# Mutating a minibinder against a heme-degrading domain-containing protein

The target is a heme-degrading domain-containing protein from Microbacteriaceae, possibly a single domain of it.

Target sequence: MSTTPDPAARDLLPILQEQNDRIGFVSFDHDDAFALGSALVQRAVAEGLAITVSIVFGEQRVFHAARPGTTADNDDWLARKFRVVSRYNVPSFLVSTKYRARGQDFNDATGLPINLYAAAGGAFPLRVNGSLIGMLGVSGLHESIDHDLAVWALESVRVASA

Starting binder sequence: GIVTLDLTEEEFRRRRREALRAYAERKPDKVEDVAVRVRFPDGRTLLTTGVVVTFEDDDKPTTEIIPLGLELLEAR

Predicted structure:
Amino acid sequence: MSTTPDPAARDLLPILQEQNDRIGFVSFDHDDAFALGSALVQRAVAEGLAITVSIVFGEQRVFHAARPGTTADNDDWLARKFRVVSRYNVPSFLVSTKYRARGQDFNDATGLPINLYAAAGGAFPLRVNGSLIGMLGVSGLHESIDHDLAVWALESVRVASA
Amino acid sequence: GIVTLDLTEEEFRRRRREALRAYAERKPDKVEDVAVRVRFPDGRTLLTTGVVVTFEDDDKPTTEIIPLGLELLEAR
Repeated sequence: MSTTPDPAARDLLPILQEQNDRIGFVSFDHDDAFALGSALVQRAVAEGLAITVSIVFGEQRVFHAARPGTTADNDDWLARKFRVVSRYNVPSFLVSTKYRARGQDFNDATGLPINLYAAAGGAFPLRVNGSLIGMLGVSGLHESIDHDLAVWALESVRVASA
Repeated sequence: GIVTLDLTEEEFRRRRREALRAYAERKPDKVEDVAVRVRFPDGRTLLTTGVVVTFEDDDKPTTEIIPLGLELLEAR
């Protein structure tokens, strides 16, 4: 409750907003989802990262892979991050950072149950021509690092499919 | 505020790689988000996300600022 507006979070907002505005696709299908998820898994293998990677198109899980060191708890984290992205149509780190910048706890301020919604970095919308068609999620590391891995992967696939 | 670092591209890539490797071996005791401005020798700047990682030792914590950000890493 006695949270204080966080100047560091405030400084992050323009960076995160720019990422959200820039990252999008004109097409994105199941093969693109496989390439996206595979890039993250390959990096996790090479660098020893204990992460779970998941991609959904609505109700359909089109990619899901977990590295050693993760558990079903990471799956629960991903589901809760995905609910935030689905609800707000922005990356979960942007939501988390906005509330920290305001000095507010996300679940207290919104009334959304903590067991269903986690405003923590790592999930990012997949938008085609501006429309939300799915989501990418990363869970396992610190929220800003999970987010950075997601952005890296999205940028890698975006460049290749241009 | 925004933290300014003067780094070459090689130092930027190395810091991020070493930080992730260290994270895999021994997690930092504390990780905090920060906005980072990286200034390169050629005059370019990059405004990006980063983390301040803290390792708590017996007497004095040590900290390191690790810029994140992918554009520079992907170009090579």

All structures and outcomes here are computed predictions, and none comes from an experiment.

## Round 1: L20I+A35L+E74S

In the starting binder, L20 in helix 1 rests on target I145, A35 in strand 2 lies against target D11, and E74 in helix 2 has no lasting contact. Together, the mutations are predicted to destabilize the complex severely, so the start remains the parent sequence. No reliable binding arrangement emerges, and the loss cannot be assigned to any one mutation.

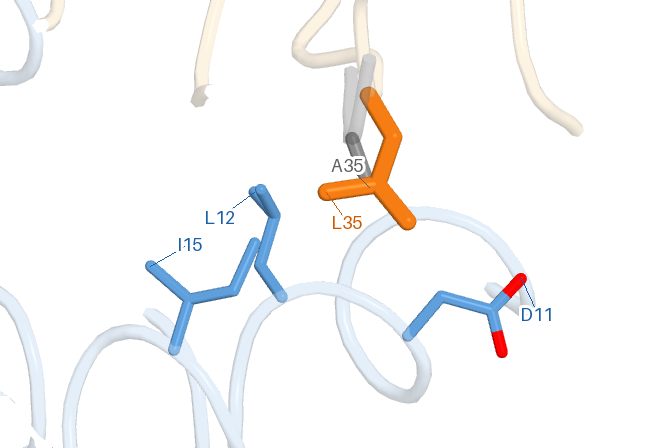
A35L near target D11, L12 and I15, with the old side chain in gray, the new one in orange and target residues in blue. Here and below, any dashes link polar atoms that lie close in one sampled model; the text follows the consensus of the predictions, so the two can differ.

## Round 2: D33W

Binder D33, in strand 2, forms a salt bridge with target R100 and a hydrogen bond with S144, touches L12 and F93, and sits near the like-charged E143. Predicted affinity decreases sharply, and the mutation is dropped. The binder can no longer be placed with confidence, probably because tryptophan removes the charge that pairs with R100 and crowds a polar site.

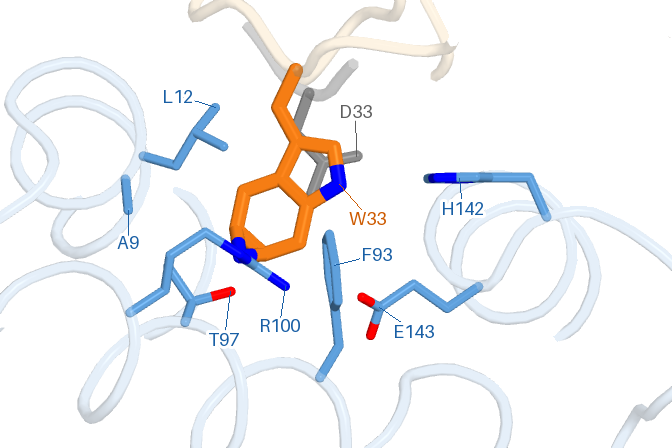
D33W among target L12, F93, R100, H142 and E143.

## Round 3: E74N

Binder E74 has no consistent partner on the target. With asparagine, predicted affinity is essentially unchanged, and the parent sequence stays. N74 finds no partner either, suggesting that this charge matters little. Elsewhere, binder L68 loses contact with target S144.

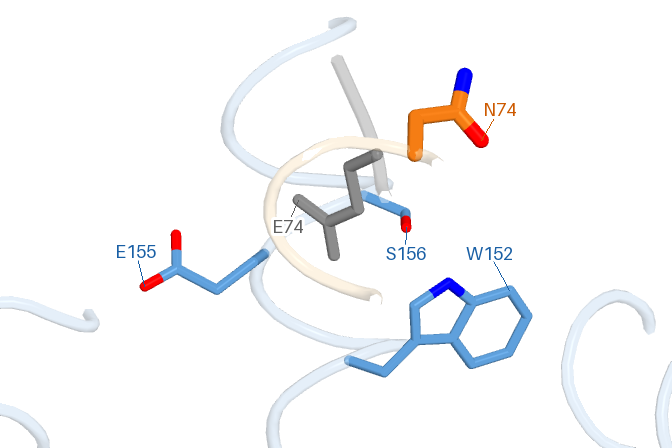
E74N with target W152, E155 and S156.

## Round 4: L20V

This mutation shortens the helix 1 side chain that meets target I145. Predicted stability holds level, and L20 is retained. V20 touches target L49 instead, as does binder A24, while binder Y23 settles against target H142. These hydrophobic and ring contacts may offset the one lost.

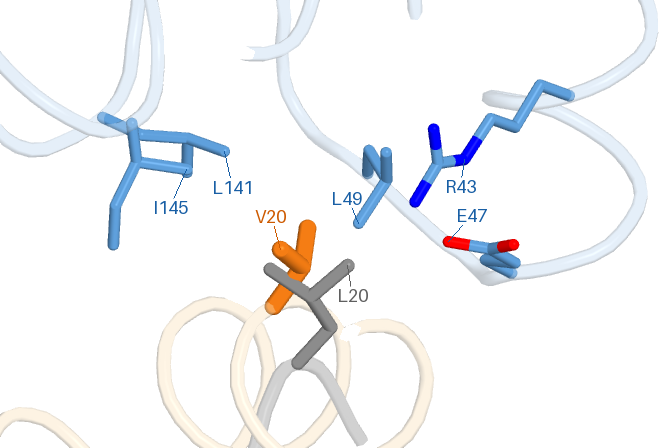
L20V with target L49, L141 and I145.

## Round 5: G1E

The binder's N-terminal G1 makes a backbone hydrogen bond to target D11. Glutamate leaves predicted affinity about where it was and is not adopted. The hydrogen bond gives way to a close approach between two negative side chains, which a flexible terminus can perhaps tolerate.

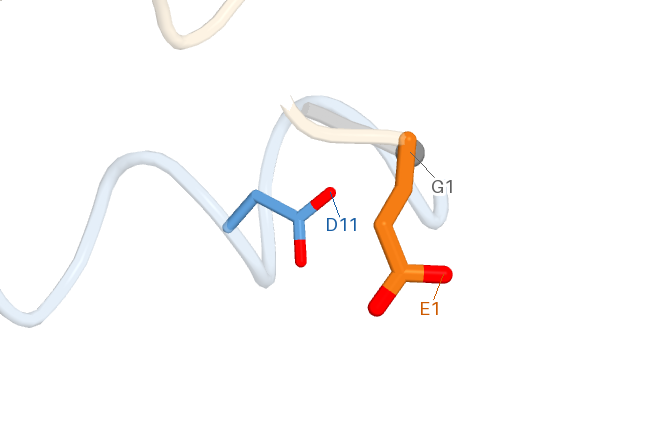
G1E beside target D11.

## Round 6: G1V+L47A

Binder G1 bonds to target D11, and binder L47, in strand 3, leans on target I15. The pair is predicted to destabilize the complex and is discarded. V1 keeps the backbone bond and binder L70 gains target E155, but A47 hardly reaches I15. Lost hydrophobic packing is a plausible cause, although neither mutation is tested alone.

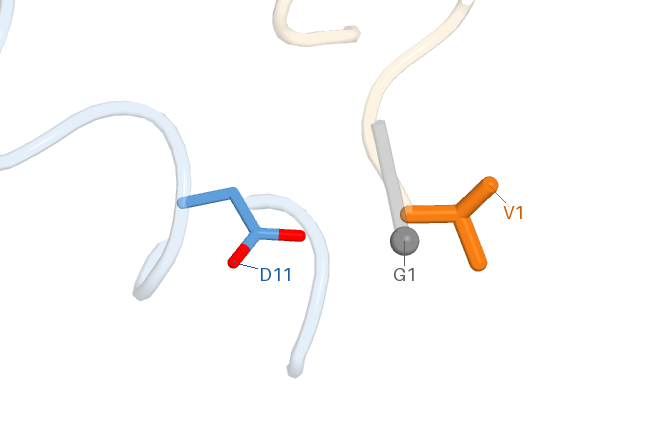
G1V beside target D11.

## Round 7: D33E

Glutamate lengthens the binder acid that pairs with target R100 and hydrogen-bonds to S144. Predicted affinity decreases, so D33 stays. E33 preserves the salt bridge and adds contact with target H142, and binder A24 meets target G48, but the S144 bond disappears. The site seems to need aspartate's shorter reach as well as its charge.

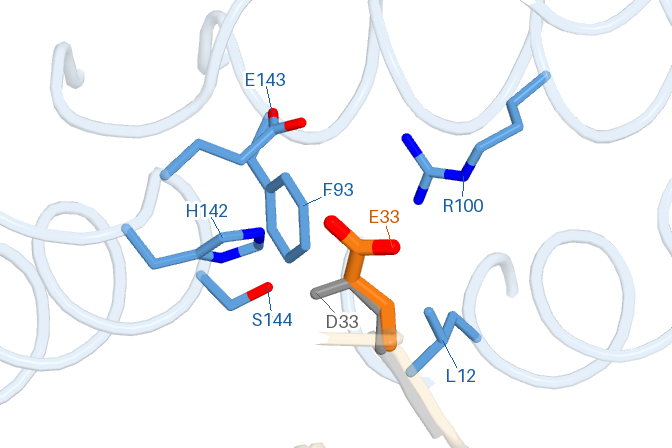
D33E among target L12, F93, R100, H142, E143 and S144.

## Round 8: L68F

L68, in a binder loop, lies across target S144, I145 and D148. Phenylalanine is predicted to stabilize the complex and enters the parent sequence. Of those partners F68 retains only D148, and binder G69 loses its backbone hydrogen bond to that residue. A broad ring might cover this helix surface better, but the contacts do not explain the gain.

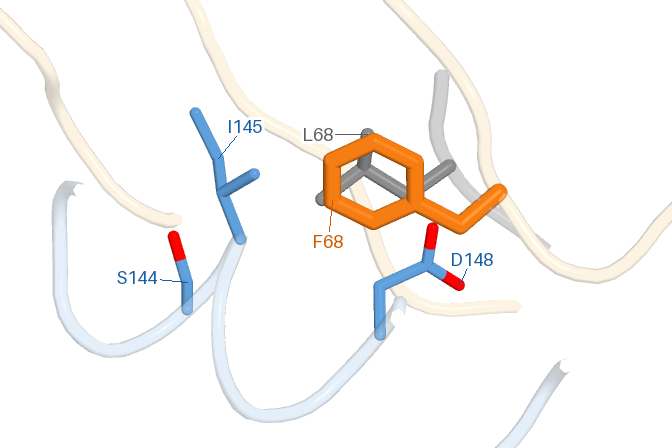
L68F with target S144, I145 and D148.

## Round 9: R26K+A75L

Binder R26, in helix 1, makes no persistent contact, while A75, near the C-terminus, grazes target V159. The result is a decrease in predicted affinity, and neither mutation is kept. Neither K26 nor L75 engages the target steadily, leaving no clear explanation at the interface.

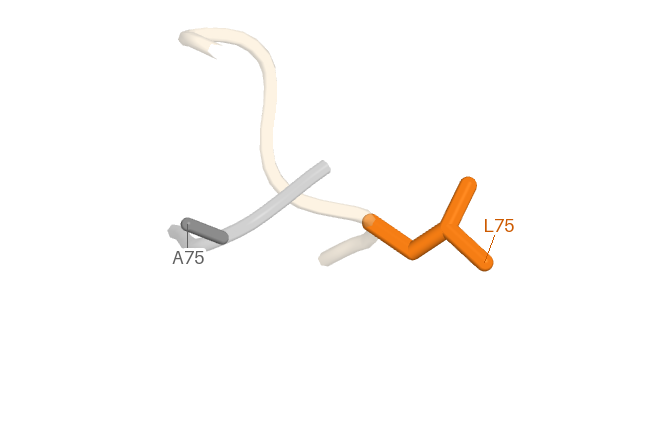
A75L, with the old binder overlaid on the new pose and no target residue near enough to draw.

## Round 10: G1S+A19G+A24V

Binder G1 bonds to target D11 through its backbone. In helix 1, A19 has no regular partner and A24 touches target G48. Predicted affinity increases greatly, and all three mutations join the parent sequence.

S1 keeps the D11 bond, G19 remains unengaged, and V24 brushes target E47, G48 and L49. Other binder residues gain contacts: L20 reaches target L49, Y23 packs against target H142, and D33 hydrogen-bonds to that histidine. Helix 1 may be seating more favorably, though no single mutation can take the credit.

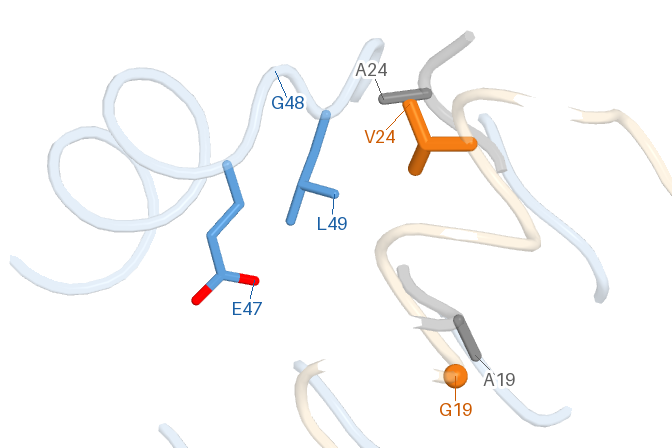
A24V and A19G with target E47, G48 and L49.

## Round 11: E71A

Binder E71, in helix 2, lies against target W152. The modelled complex is about as stable with alanine, and E71 stays. A71 still touches W152, while binder L72 loses target E155. A short side chain apparently suffices to meet the ring.

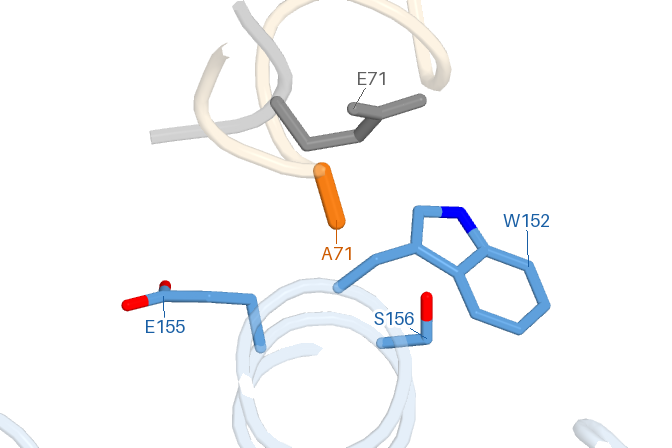
E71A with target W152, E155 and S156.

## Round 12: E71V+A75I

In the parent sequence, E71 contacts target W152 and A75 now skims target R158. Predicted affinity shows no clear change, so the pair is set aside. V71 loses W152, I75 meets target V159, and binder L70 replaces L72 against target E155. The gains and losses may roughly cancel.

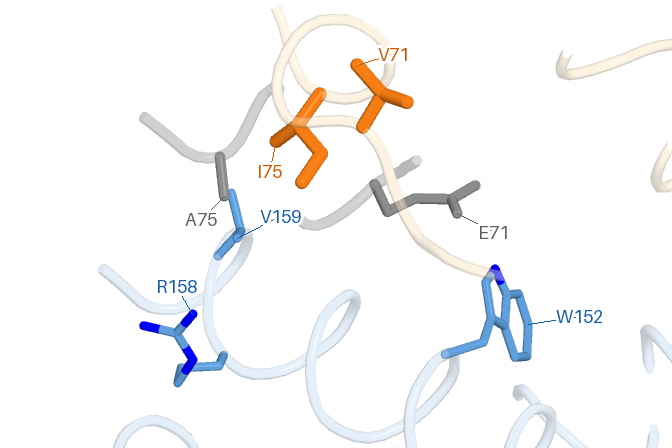
E71V and A75I with target W152, R158 and V159.

## Round 13: A35L

Binder A35 now sits against both target D11 and L12. On its own, leucine is predicted to destabilize the complex strongly, and it is rejected. L35 reaches target L12 and I15, and binder D33 and T49 gain contacts on the same patch. However, binder I2 loses target D11, and D33 loses target F93 and its bond to H142. The larger side chain probably shifts the binder's sheet, which may also have contributed to the round 1 result.

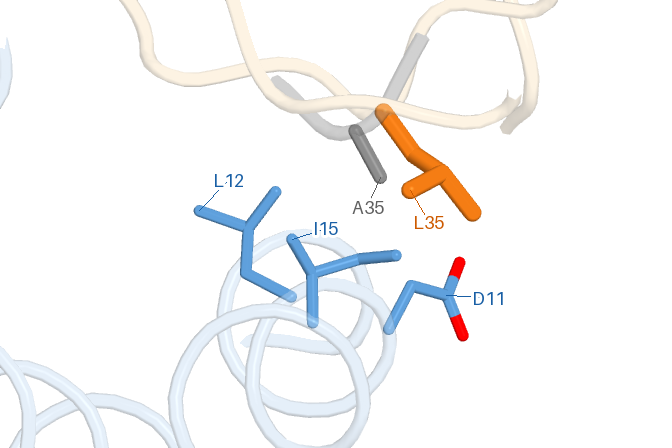
A35L with target D11, L12 and I15.

## Round 14: V31H+A35K

Both positions lie in binder strand 2, where V31 touches target H142 and A35 touches target D11 and L12. A large decrease in predicted affinity follows, and the parent sequence stands. No dependable pose is found, even though lysine could in principle pair with D11. Crowding at position 35 would fit the leucine results, but V31H may also contribute.

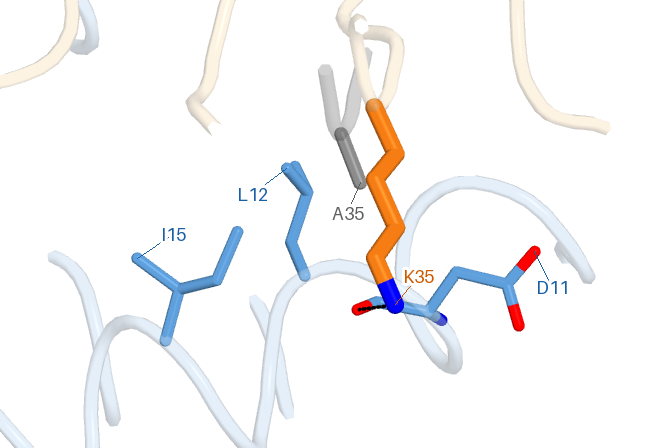
A35K with target D11, L12 and I15.

## Round 15: R15A+R16H

Neither helix 1 arginine holds a steady contact in the parent sequence, although in the starting design R16 formed a salt bridge with target D148 near the like-charged R43. These mutations are predicted to stabilize the complex, and both are carried forward.

H16 hydrogen-bonds to target R43, while A15 has no partner. Binder F68 and L70 pick up target S144 and W152, respectively, as binder A35 and L72 release target L12 and E155. Less positive charge near R43 plausibly helps, but the two mutations are not tested separately.

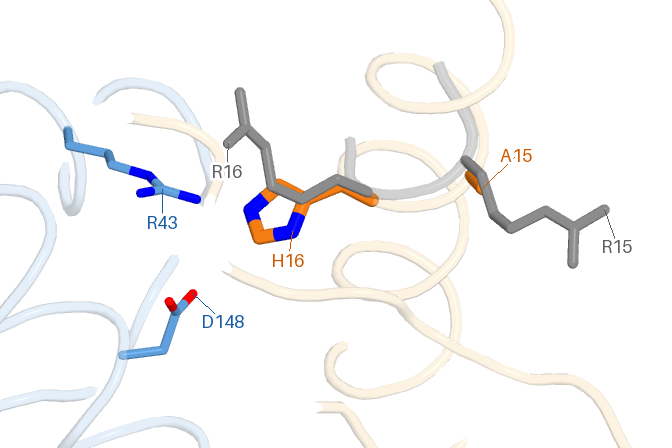
R16H and R15A with target R43 and D148.

## Round 16: V34L

Binder V34, in strand 2, makes only glancing contact with target L12. Leucine has no appreciable effect on predicted affinity and is not kept. Its contact with L12 is just as marginal, suggesting that the added bulk falls outside the interface.

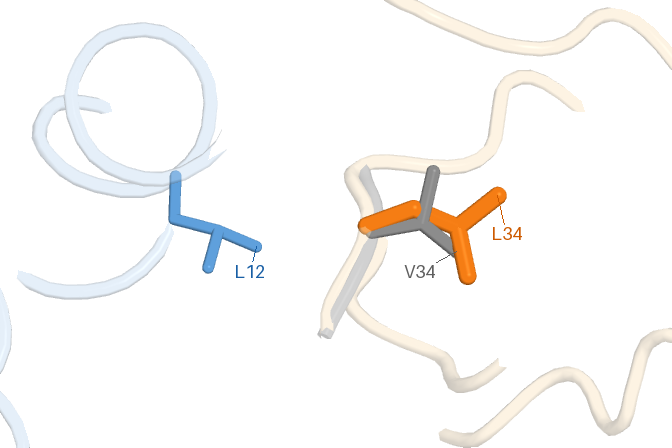
V34L near target L12.

## The resulting design and what the target favors

The best design is the parent sequence from round 15, carrying G1S+R15A+R16H+A19G+A24V+L68F. Its predicted affinity is far higher than that of the start, and its interface is modelled with confidence.

Final binder sequence: SIVTLDLTEEEFRRAHREGLRAYVERKPDKVEDVAVRVRFPDGRTLLTTGVVVTFEDDDKPTTEIIPFGLELLEAR

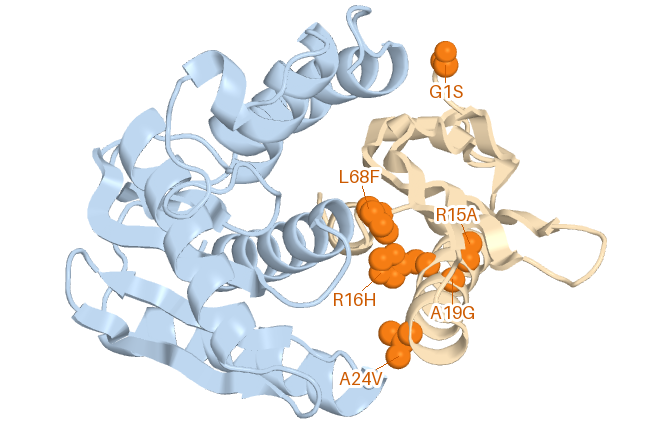
The whole final complex, with the target in pale blue, the binder in pale orange and side chains that differ from the start as orange spheres.

The predictions favor hydrophobic and aromatic side chains around target I145, supplied by binder L20, Y23 and F68. Binder Y23 and V31 also pack against target H142, and the tyrosine hydrogen-bonds to its backbone. At binder position 33, aspartate is the best residue tried, pairing with target R100 and bonding to H142 and S144.

On the target's N-terminal helix, the favored arrangement has a small binder A35 against D11, with binder L47 and T49 covering I15 and L12. Backbone hydrogen bonds link binder S1 to target D11 and binder G69 to target D148. Binder H16 offers target R43 a polar partner, though it and the round 10 mutations are supported only in combination. Binder L70 and E71 meet target W152, but positions 71 and 74 appear tolerant of change.

The predictions argue against enlarging binder A35, replacing D33 with a longer or bulkier residue and, less certainly, trimming L47.